# Reading an antibody interface on a DUF2526 domain-containing protein

The surface covered by this antibody Fv is a short loop of a DUF2526 domain-containing protein, together with the helices on either side. It offers exposed backbone, a proline ring and several charged side chains.

Target sequence: MSHLEEVVTRVDAAIKESVIAHMNELLVELSNDPELSREDRYTQQQRLRNTIAHHGRHHQEEVEARREQLTKNGTIL

Starting design: VH: EVQLQQSGAELVRAGSSVKMSCKASGYTFTKYLMNWVKQRPGQGLEWIGYIYPKNDFTKYNEKFKGKTTLTVDKSSSTAYMQLRSLTSEDSAVYFCARSLNLEDDWAMAYWGQGTTLTVSS VL: DIQMTQTTSSLSASLGDRVTISCRASQDVKKFVNWYQQKPDGTVSLLIYYASKLHSGVPSRFSGSGSGTDYSLTISNLEQEDIATYFCQQDFSSSWTFGGGTKLEIK

Predicted starting complex, target first:
Amino acid sequence: MSHLEEVVTRVDAAIKESVIAHMNELLVELSNDPELSREDRYTQQQRLRNTIAHHGRHHQEEVEARREQLTKNGTIL
Amino acid sequence: EVQLQQSGAELVRAGSSVKMSCKASGYTFTKYLMNWVKQRPGQGLEWIGYIYPKNDFTKYNEKFKGKTTLTVDKSSSTAYMQLRSLTSEDSAVYFCARSLNLEDDWAMAYWGQGTTLTVSS
Amino acid sequence: DIQMTQTTSSLSASLGDRVTISCRASQDVKKFVNWYQQKPDGTVSLLIYYASKLHSGVPSRFSGSGSGTDYSLTISNLEQEDIATYFCQQDFSSSWTFGGGTKLEIK
């Protein structure tokens, strides 16, 4: 298995796990990996960044939905 | 201060091999990529490859795979480039050049003075 | 391979001039473009990295700009010591490539 294939496997697993802290740790590891081209590093980091951004928006939407429900019931936060 | 001191000019016969050196000082040798660059007389620059001295990882321009071997001696902070099966097309000045850092900036920040190789028939 | 094209192979300018040297990549290189200066004695120095970042010790009259496929190096207030050949280079792909160079002369 090539180094790039190992990295892709790790990124796939981190995305499936979907824990933001672990994805951020992997972003840092990729930044220090001299065996990846910049193009390959950029591509894999972009996959992680897009997942983190989507996860953040999804969480914010859930917080806003809960707040809206509480406001409807007369509770103000 | 970062310094890269390259070995002296070489005059070699076609078909033979040559190994030139680049001695580094003024920084931690194992923390940065060492690049090699070719320049034929009156022509532009051509990237050959790099070596990461910490673990001996090498990356080559495809054009130079099979022609070139990059190595390091960590104990003497010296990088080496070997060229094999020399032809007149290998006559050039060869530079070593250290990367700026590993993270976001792989630009070749520090350059050796160059080693002139002349390949005779 | 990603080709880096400097269409101007040489140019002449006067002291104090503002000159701009262009470099075009054959595909998007995400700003991973560096600029180098080679003096007539063969000495090579880094000027600009990541399209626009000035390397330590380089005079502020040098600047870089660009994104995507189009990049440029600008020298303001041209000085005699700026007589050199200027190369762009991409370090984005797995095989790094230089432009053909632009030779700057003072008339």

Numbering is sequential along each chain. Binder residues carry a VH or VL label, and unlabelled residues belong to the target. All structures and binding effects here are computed estimates that still await experimental testing.

At the start, VH Tyr50, Tyr52, Phe57 and Trp106 gather around the target's Pro34, while CDR-H3 backbone hydrogen-bonds to Arg38 and Arg41. VL Phe32, Asp91 and Phe92 also meet Arg38. Each mutant is built from, and compared with, the reference: the best design so far.

## VH F57Y and VL F92W

With VH F57Y and VL F92W together, predicted affinity is lower. In the reference, VH Phe57 of CDR-H2 rests on Pro34 and Glu35. VL Phe92 of CDR-L3 lies against Arg38, Glu39 and Tyr42 and forms backbone hydrogen bonds with Arg38 and Glu39. Both rings grow, but the mutant has no reliable pose, so neither replacement can be singled out.

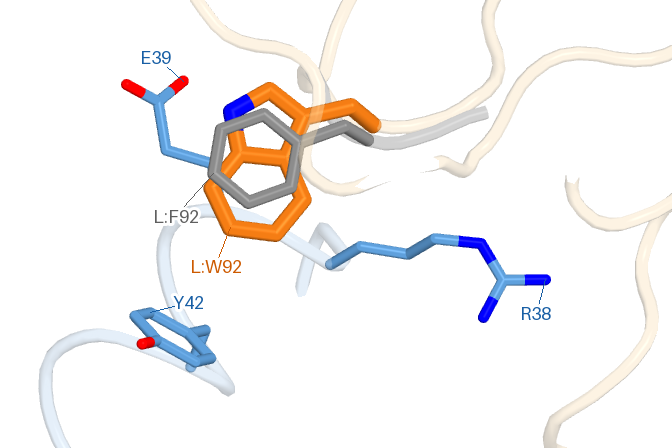
VL F92W beside Arg38, Glu39 and Tyr42, with the old side chain gray, the new one orange and target residues blue. Throughout, dashed lines are the polar contacts of just the one model drawn; a bond that most other predictions lack is treated as absent in the text.

## VH L33A

VH L33A reduces predicted binding. VH Leu33, in CDR-H1, only grazes Pro34, and the alanine mutant cannot be placed with confidence. The leucine may support neighbouring binder side chains in a way that a methyl group cannot.

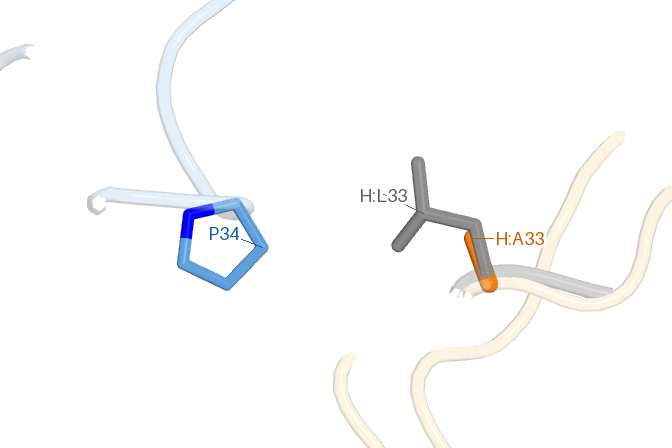
VH L33A near Pro34, with the mutant laid onto the earlier design's pose.

## VH E103M and D105S

The modelled interaction gets stronger with VH E103M and D105S, both in CDR-H3. VH Glu103 uses its backbone to bind Arg41, whereas the methionine packs against Ser31 and directs a backbone hydrogen bond to Arg38. VH residue 105 barely reaches Arg38 in either form.

The gain comes despite losing the VL Asp91 salt bridge and VH Asp104 hydrogen bond to Arg38, along with VH Trp106 packing on Arg41. A flexible, nonpolar side chain may suit the helix surface, though the replacements are not tested separately. Both enter the reference.

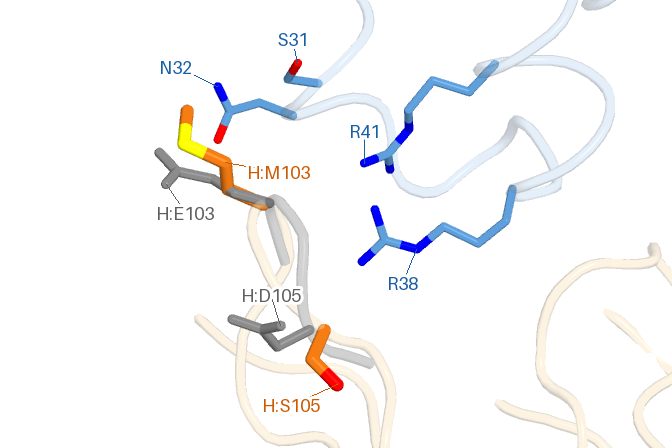
VH E103M and D105S with target Ser31, Asn32, Arg38 and Arg41.

## VH L102G

Predicted affinity is much lower for VH L102G. The backbone of VH Leu102 hydrogen-bonds to Arg38 and Arg41, but glycine keeps only the Arg38 link. VH Met103 also loses its bond to Arg38, although VH Trp106 regains packing on Arg41. Glycine's flexibility probably loosens CDR-H3, a reminder that a side chain can matter even when the backbone makes the contacts.

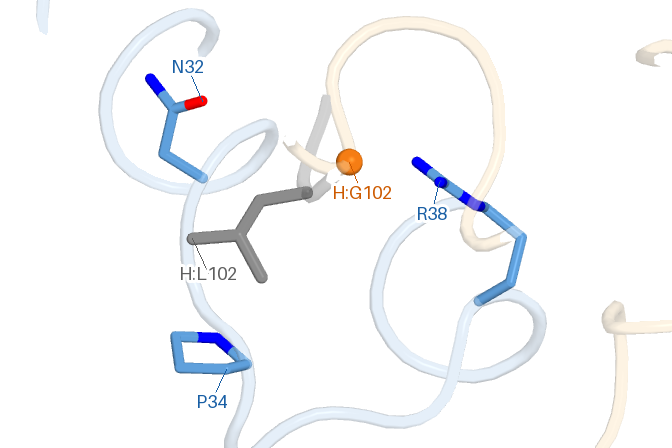
VH L102G with target Asn32, Pro34 and Arg38.

## VH L102G and VL F92W

Combining VH L102G with VL F92W gives a mutant far inferior by the score. The tryptophan preserves the phenylalanine's contacts with Arg38, Glu39 and Tyr42, while CDR-H3 again loses the bonds from VH residue 102 to Arg41 and from VH Met103 to Arg38. Since glycine alone causes a large predicted loss, this pair says little about the tryptophan.

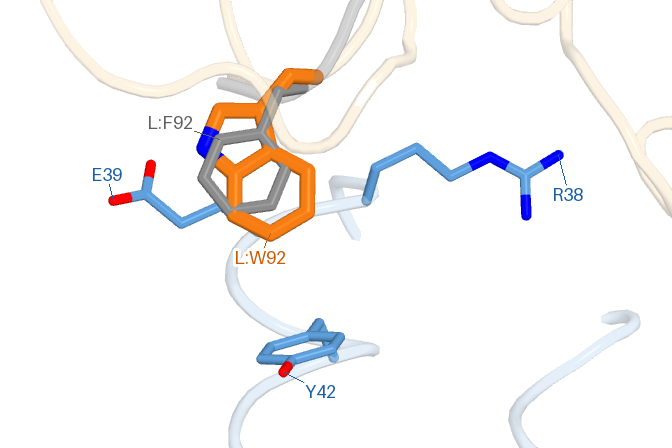
VL F92W with target Arg38, Glu39 and Tyr42.

## VL F92Y and S94L

VL F92Y with S94L sharply reduces predicted binding. The first adds a hydroxyl to the ring lying against Arg38, Glu39 and Tyr42. The second puts a bulky hydrophobe where serine just brushes Ser37. Either might disturb how CDR-L3 meets the helix, but no dependable pose is available to check.

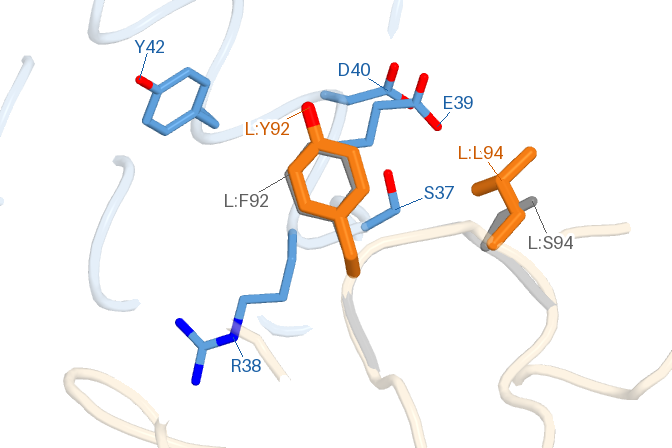
VL F92Y and S94L with target Ser37, Arg38, Glu39, Asp40 and Tyr42.

## VH Y50I

The modelled interaction becomes much weaker with VH Y50I. VH Tyr50, in CDR-H2, hydrogen-bonds to the backbone of Pro34. Isoleucine is shorter, has no hydroxyl and makes no lasting target contact. VL Phe92 also leaves Tyr42, and new packing by VH Met103 on Asn32 and VH Trp106 on Arg41 does not compensate. The tyrosine appears to anchor the target loop.

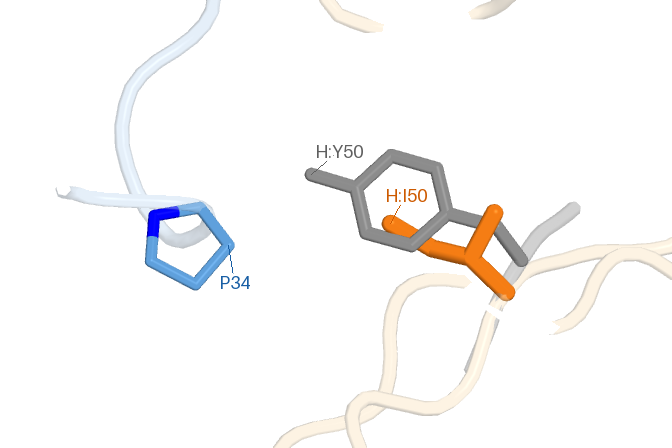
VH Y50I beside target Pro34.

## VH F57H and S105E

For VH F57H plus S105E, predicted affinity falls steeply. Histidine replaces the phenyl ring on Glu35 with a smaller, more polar one, and glutamate restores an acid to CDR-H3 at the fringe of Arg38. The pose is too uncertain to assign a cause, but adding an acid near an arginine evidently guarantees nothing.

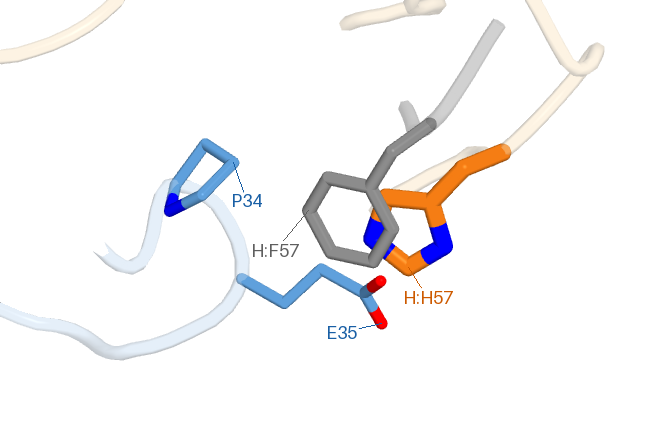
VH F57H with target Pro34 and Glu35.

## VH F57Y and W106P

The mutant carrying VH F57Y and W106P is markedly inferior by the score. In the reference, VH Phe57 contacts Glu35, and VH Trp106 packs on Pro34 and Arg38. Proline removes that broad aromatic face and constrains the CDR-H3 backbone. This makes it the likelier cause, although no trustworthy pose supports the inference.

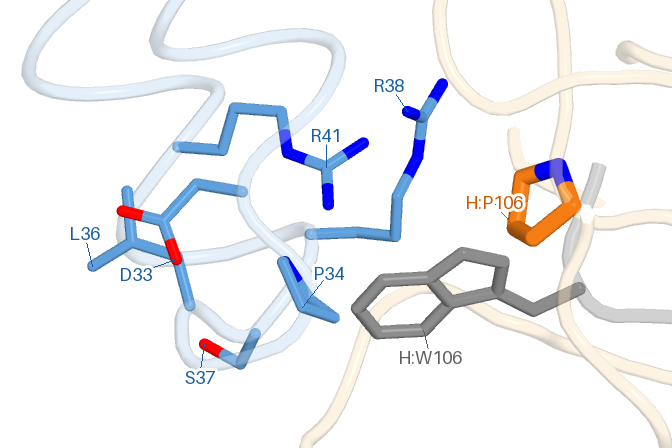
VH W106P with target Asp33, Pro34, Leu36, Ser37, Arg38 and Arg41.

## VH F57Y and W106Y

VH F57Y paired with W106Y leaves predicted binding essentially unchanged. VH Tyr57 keeps the contact with Glu35. VH Tyr106 gives up Pro34, packs on Ser37 and Arg38, and hydrogen-bonds to Arg41 and the backbone of Asp33 and Leu36. Meanwhile VH Leu102 picks up Pro34 and VL Phe92 loses Tyr42.

New hydrogen bonds need not bring a net gain, perhaps because polar groups must shed water to form them. The reference stays as it is.

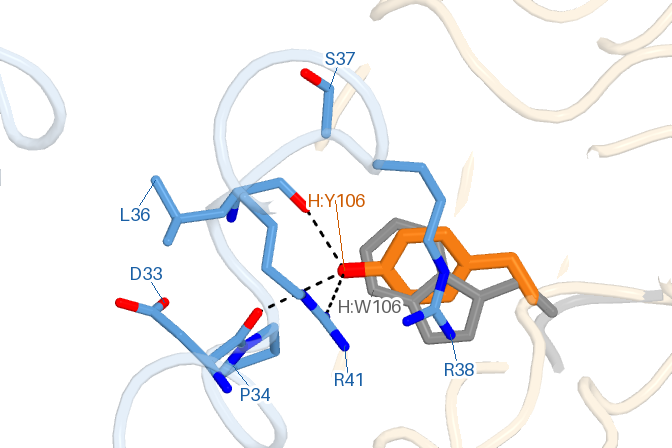
VH W106Y with target Asp33, Pro34, Leu36, Ser37, Arg38 and Arg41.

## VH L33Y and W106F

Predicted binding is greatly reduced by VH L33Y with W106F. Tyrosine adds bulk where leucine scarcely meets Pro34, and phenylalanine offers Pro34 and Arg38 a smaller ring with no hydrogen-bond donor. Crowding and lost packing are both plausible, but the mutant's placement is uncertain.

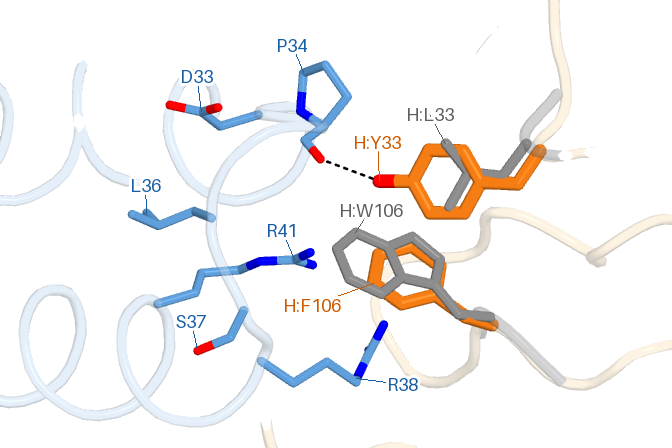
VH W106F and L33Y with target Asp33, Pro34, Leu36, Ser37, Arg38 and Arg41.

## VH Y50F and F57I

With VH Y50F and F57I, the modelled interaction weakens greatly. VH Ile57 still packs on Glu35, but VH Phe50 cannot hydrogen-bond to the Pro34 backbone and hardly touches that residue. As with Y50I, VH Trp106 gains Arg41 and VL Phe92 loses Tyr42. The shared result points to the missing hydroxyl, though the isoleucine may contribute.

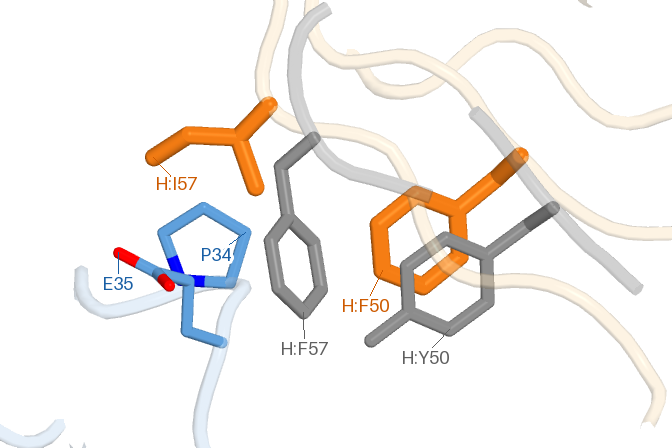
VH F57I and Y50F with target Pro34 and Glu35.

## VL F32W

VL F32W, in CDR-L1, gives a far lower predicted affinity. Old and new rings both pack on Arg38, while VH Trp106 gains Arg41 and VL Phe92 loses Tyr42. These shifts do not readily explain so large a drop. The indole may simply fit this site poorly.

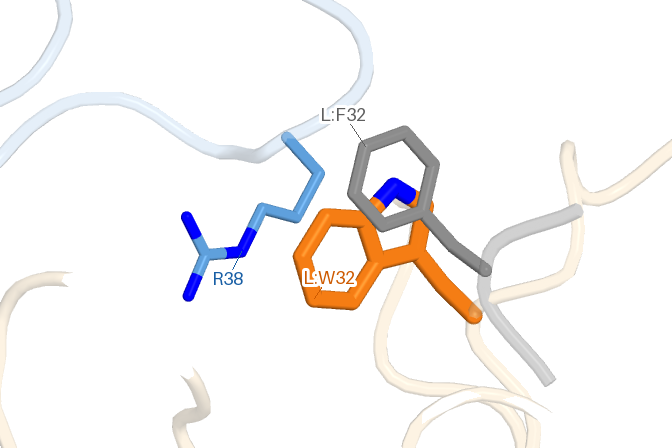
VL F32W beside target Arg38.

## VH F57Y and VL D91E

Predicted binding is improved by VH F57Y together with VL D91E. VH Tyr57 covers Pro34 as well as Glu35. In CDR-L3, VL Asp91 has only marginal contact with Arg38, whereas glutamate, longer by a methylene, forms a salt bridge.

VH Met103 now reaches Leu27, and VH Trp106 trades Arg38 packing for contact with Asn32 and a hydrogen bond to the Ser31 backbone. VL Phe92 loses Tyr42. The restored salt bridge is an appealing explanation, but the credit belongs to the pair, and both are carried forward.

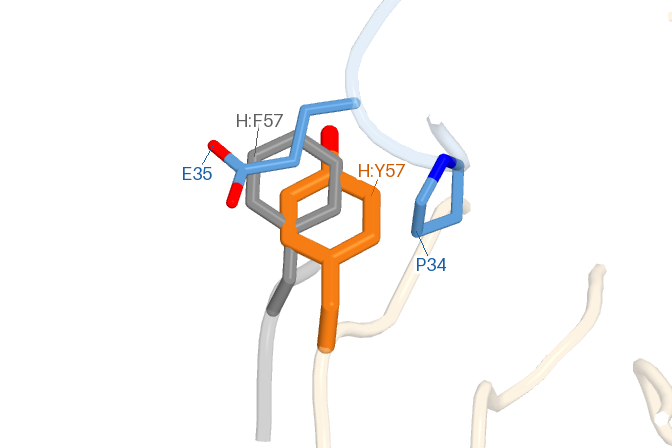
VH F57Y with target Pro34 and Glu35.

## VH M103L

VH M103L is inferior by the score. Leucine retains the packing on Ser31 and the backbone hydrogen bond to Arg38, but misses Leu27. Both side chains are hydrophobic, so methionine's longer, unbranched shape probably accounts for the difference.

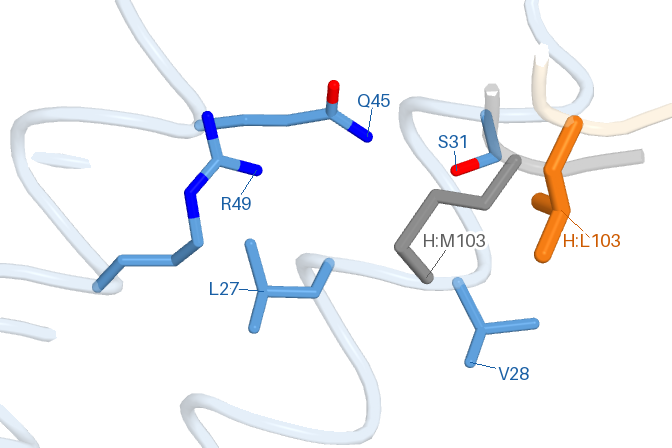
VH M103L with target Leu27, Val28, Ser31, Gln45 and Arg49.

## VL F92W

On its own in the current reference, VL F92W raises predicted affinity. Tryptophan keeps the packing and backbone hydrogen bonds with Arg38 and Glu39 and recovers the Tyr42 contact, probably through its larger ring. That apparently outweighs VH Met103 losing Leu27 and VH Trp106 losing its bond to Ser31. The replacement is kept, showing that one found in unsuccessful pairs can still help in another background.

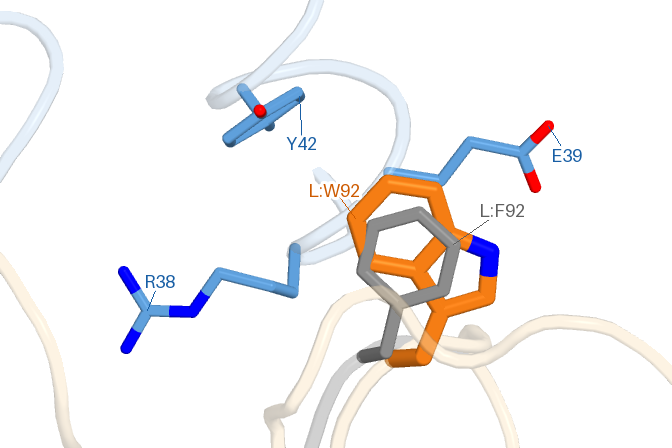
VL F92W with target Arg38, Glu39 and Tyr42.

## The resulting design

The best design overall carries VH F57Y, E103M and D105S with VL D91E and F92W. Its predicted binding is far stronger than that of the starting design, and its interface is modelled with confidence.

Final design: VH: EVQLQQSGAELVRAGSSVKMSCKASGYTFTKYLMNWVKQRPGQGLEWIGYIYPKNDYTKYNEKFKGKTTLTVDKSSSTAYMQLRSLTSEDSAVYFCARSLNLMDSWAMAYWGQGTTLTVSS VL: DIQMTQTTSSLSASLGDRVTISCRASQDVKKFVNWYQQKPDGTVSLLIYYASKLHSGVPSRFSGSGSGTDYSLTISNLEQEDIATYFCQQEWSSSWTFGGGTKLEIK

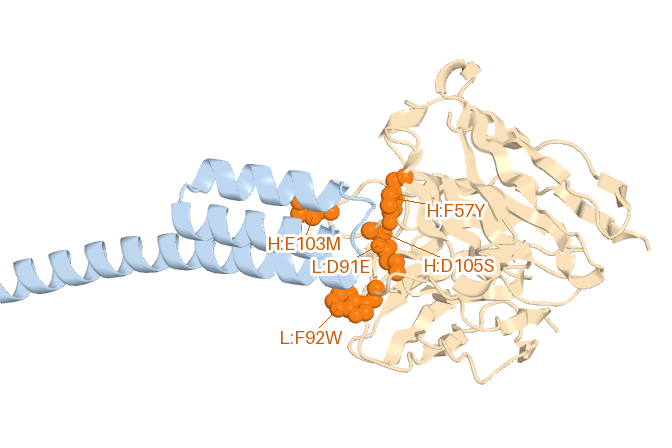
The whole final complex, with the target pale blue, the binder pale orange and side chains that differ from the start as orange spheres.

## What this target wants from a binder

Around Pro34 and Glu35, the predictions favor aromatic cover from VH Tyr50, Tyr52 and Tyr57, with the VH Tyr50 hydroxyl bound to the target backbone. VH position 106 suits a large ring that can also hydrogen-bond. Tryptophan packs on Asn32, Asp33, Pro34 and Arg41, and tyrosine performs comparably when paired with VH F57Y. Against Ser31, the preference is for methionine at VH 103.

At Arg38, the favored arrangement combines CDR-H3 backbone hydrogen bonding, a glutamate at VL 91 long enough for a salt bridge, and phenylalanine at VL 32. Tryptophan at VL 92 extends the packing across Glu39 and Tyr42.

The predictions argue against glycine at VH 102, alanine at VH 33, leucine at VH 103, tryptophan at VL 32 and losing the VH Tyr50 hydroxyl. Proline and phenylalanine at VH 106 are also suspect, though they appear only alongside other replacements.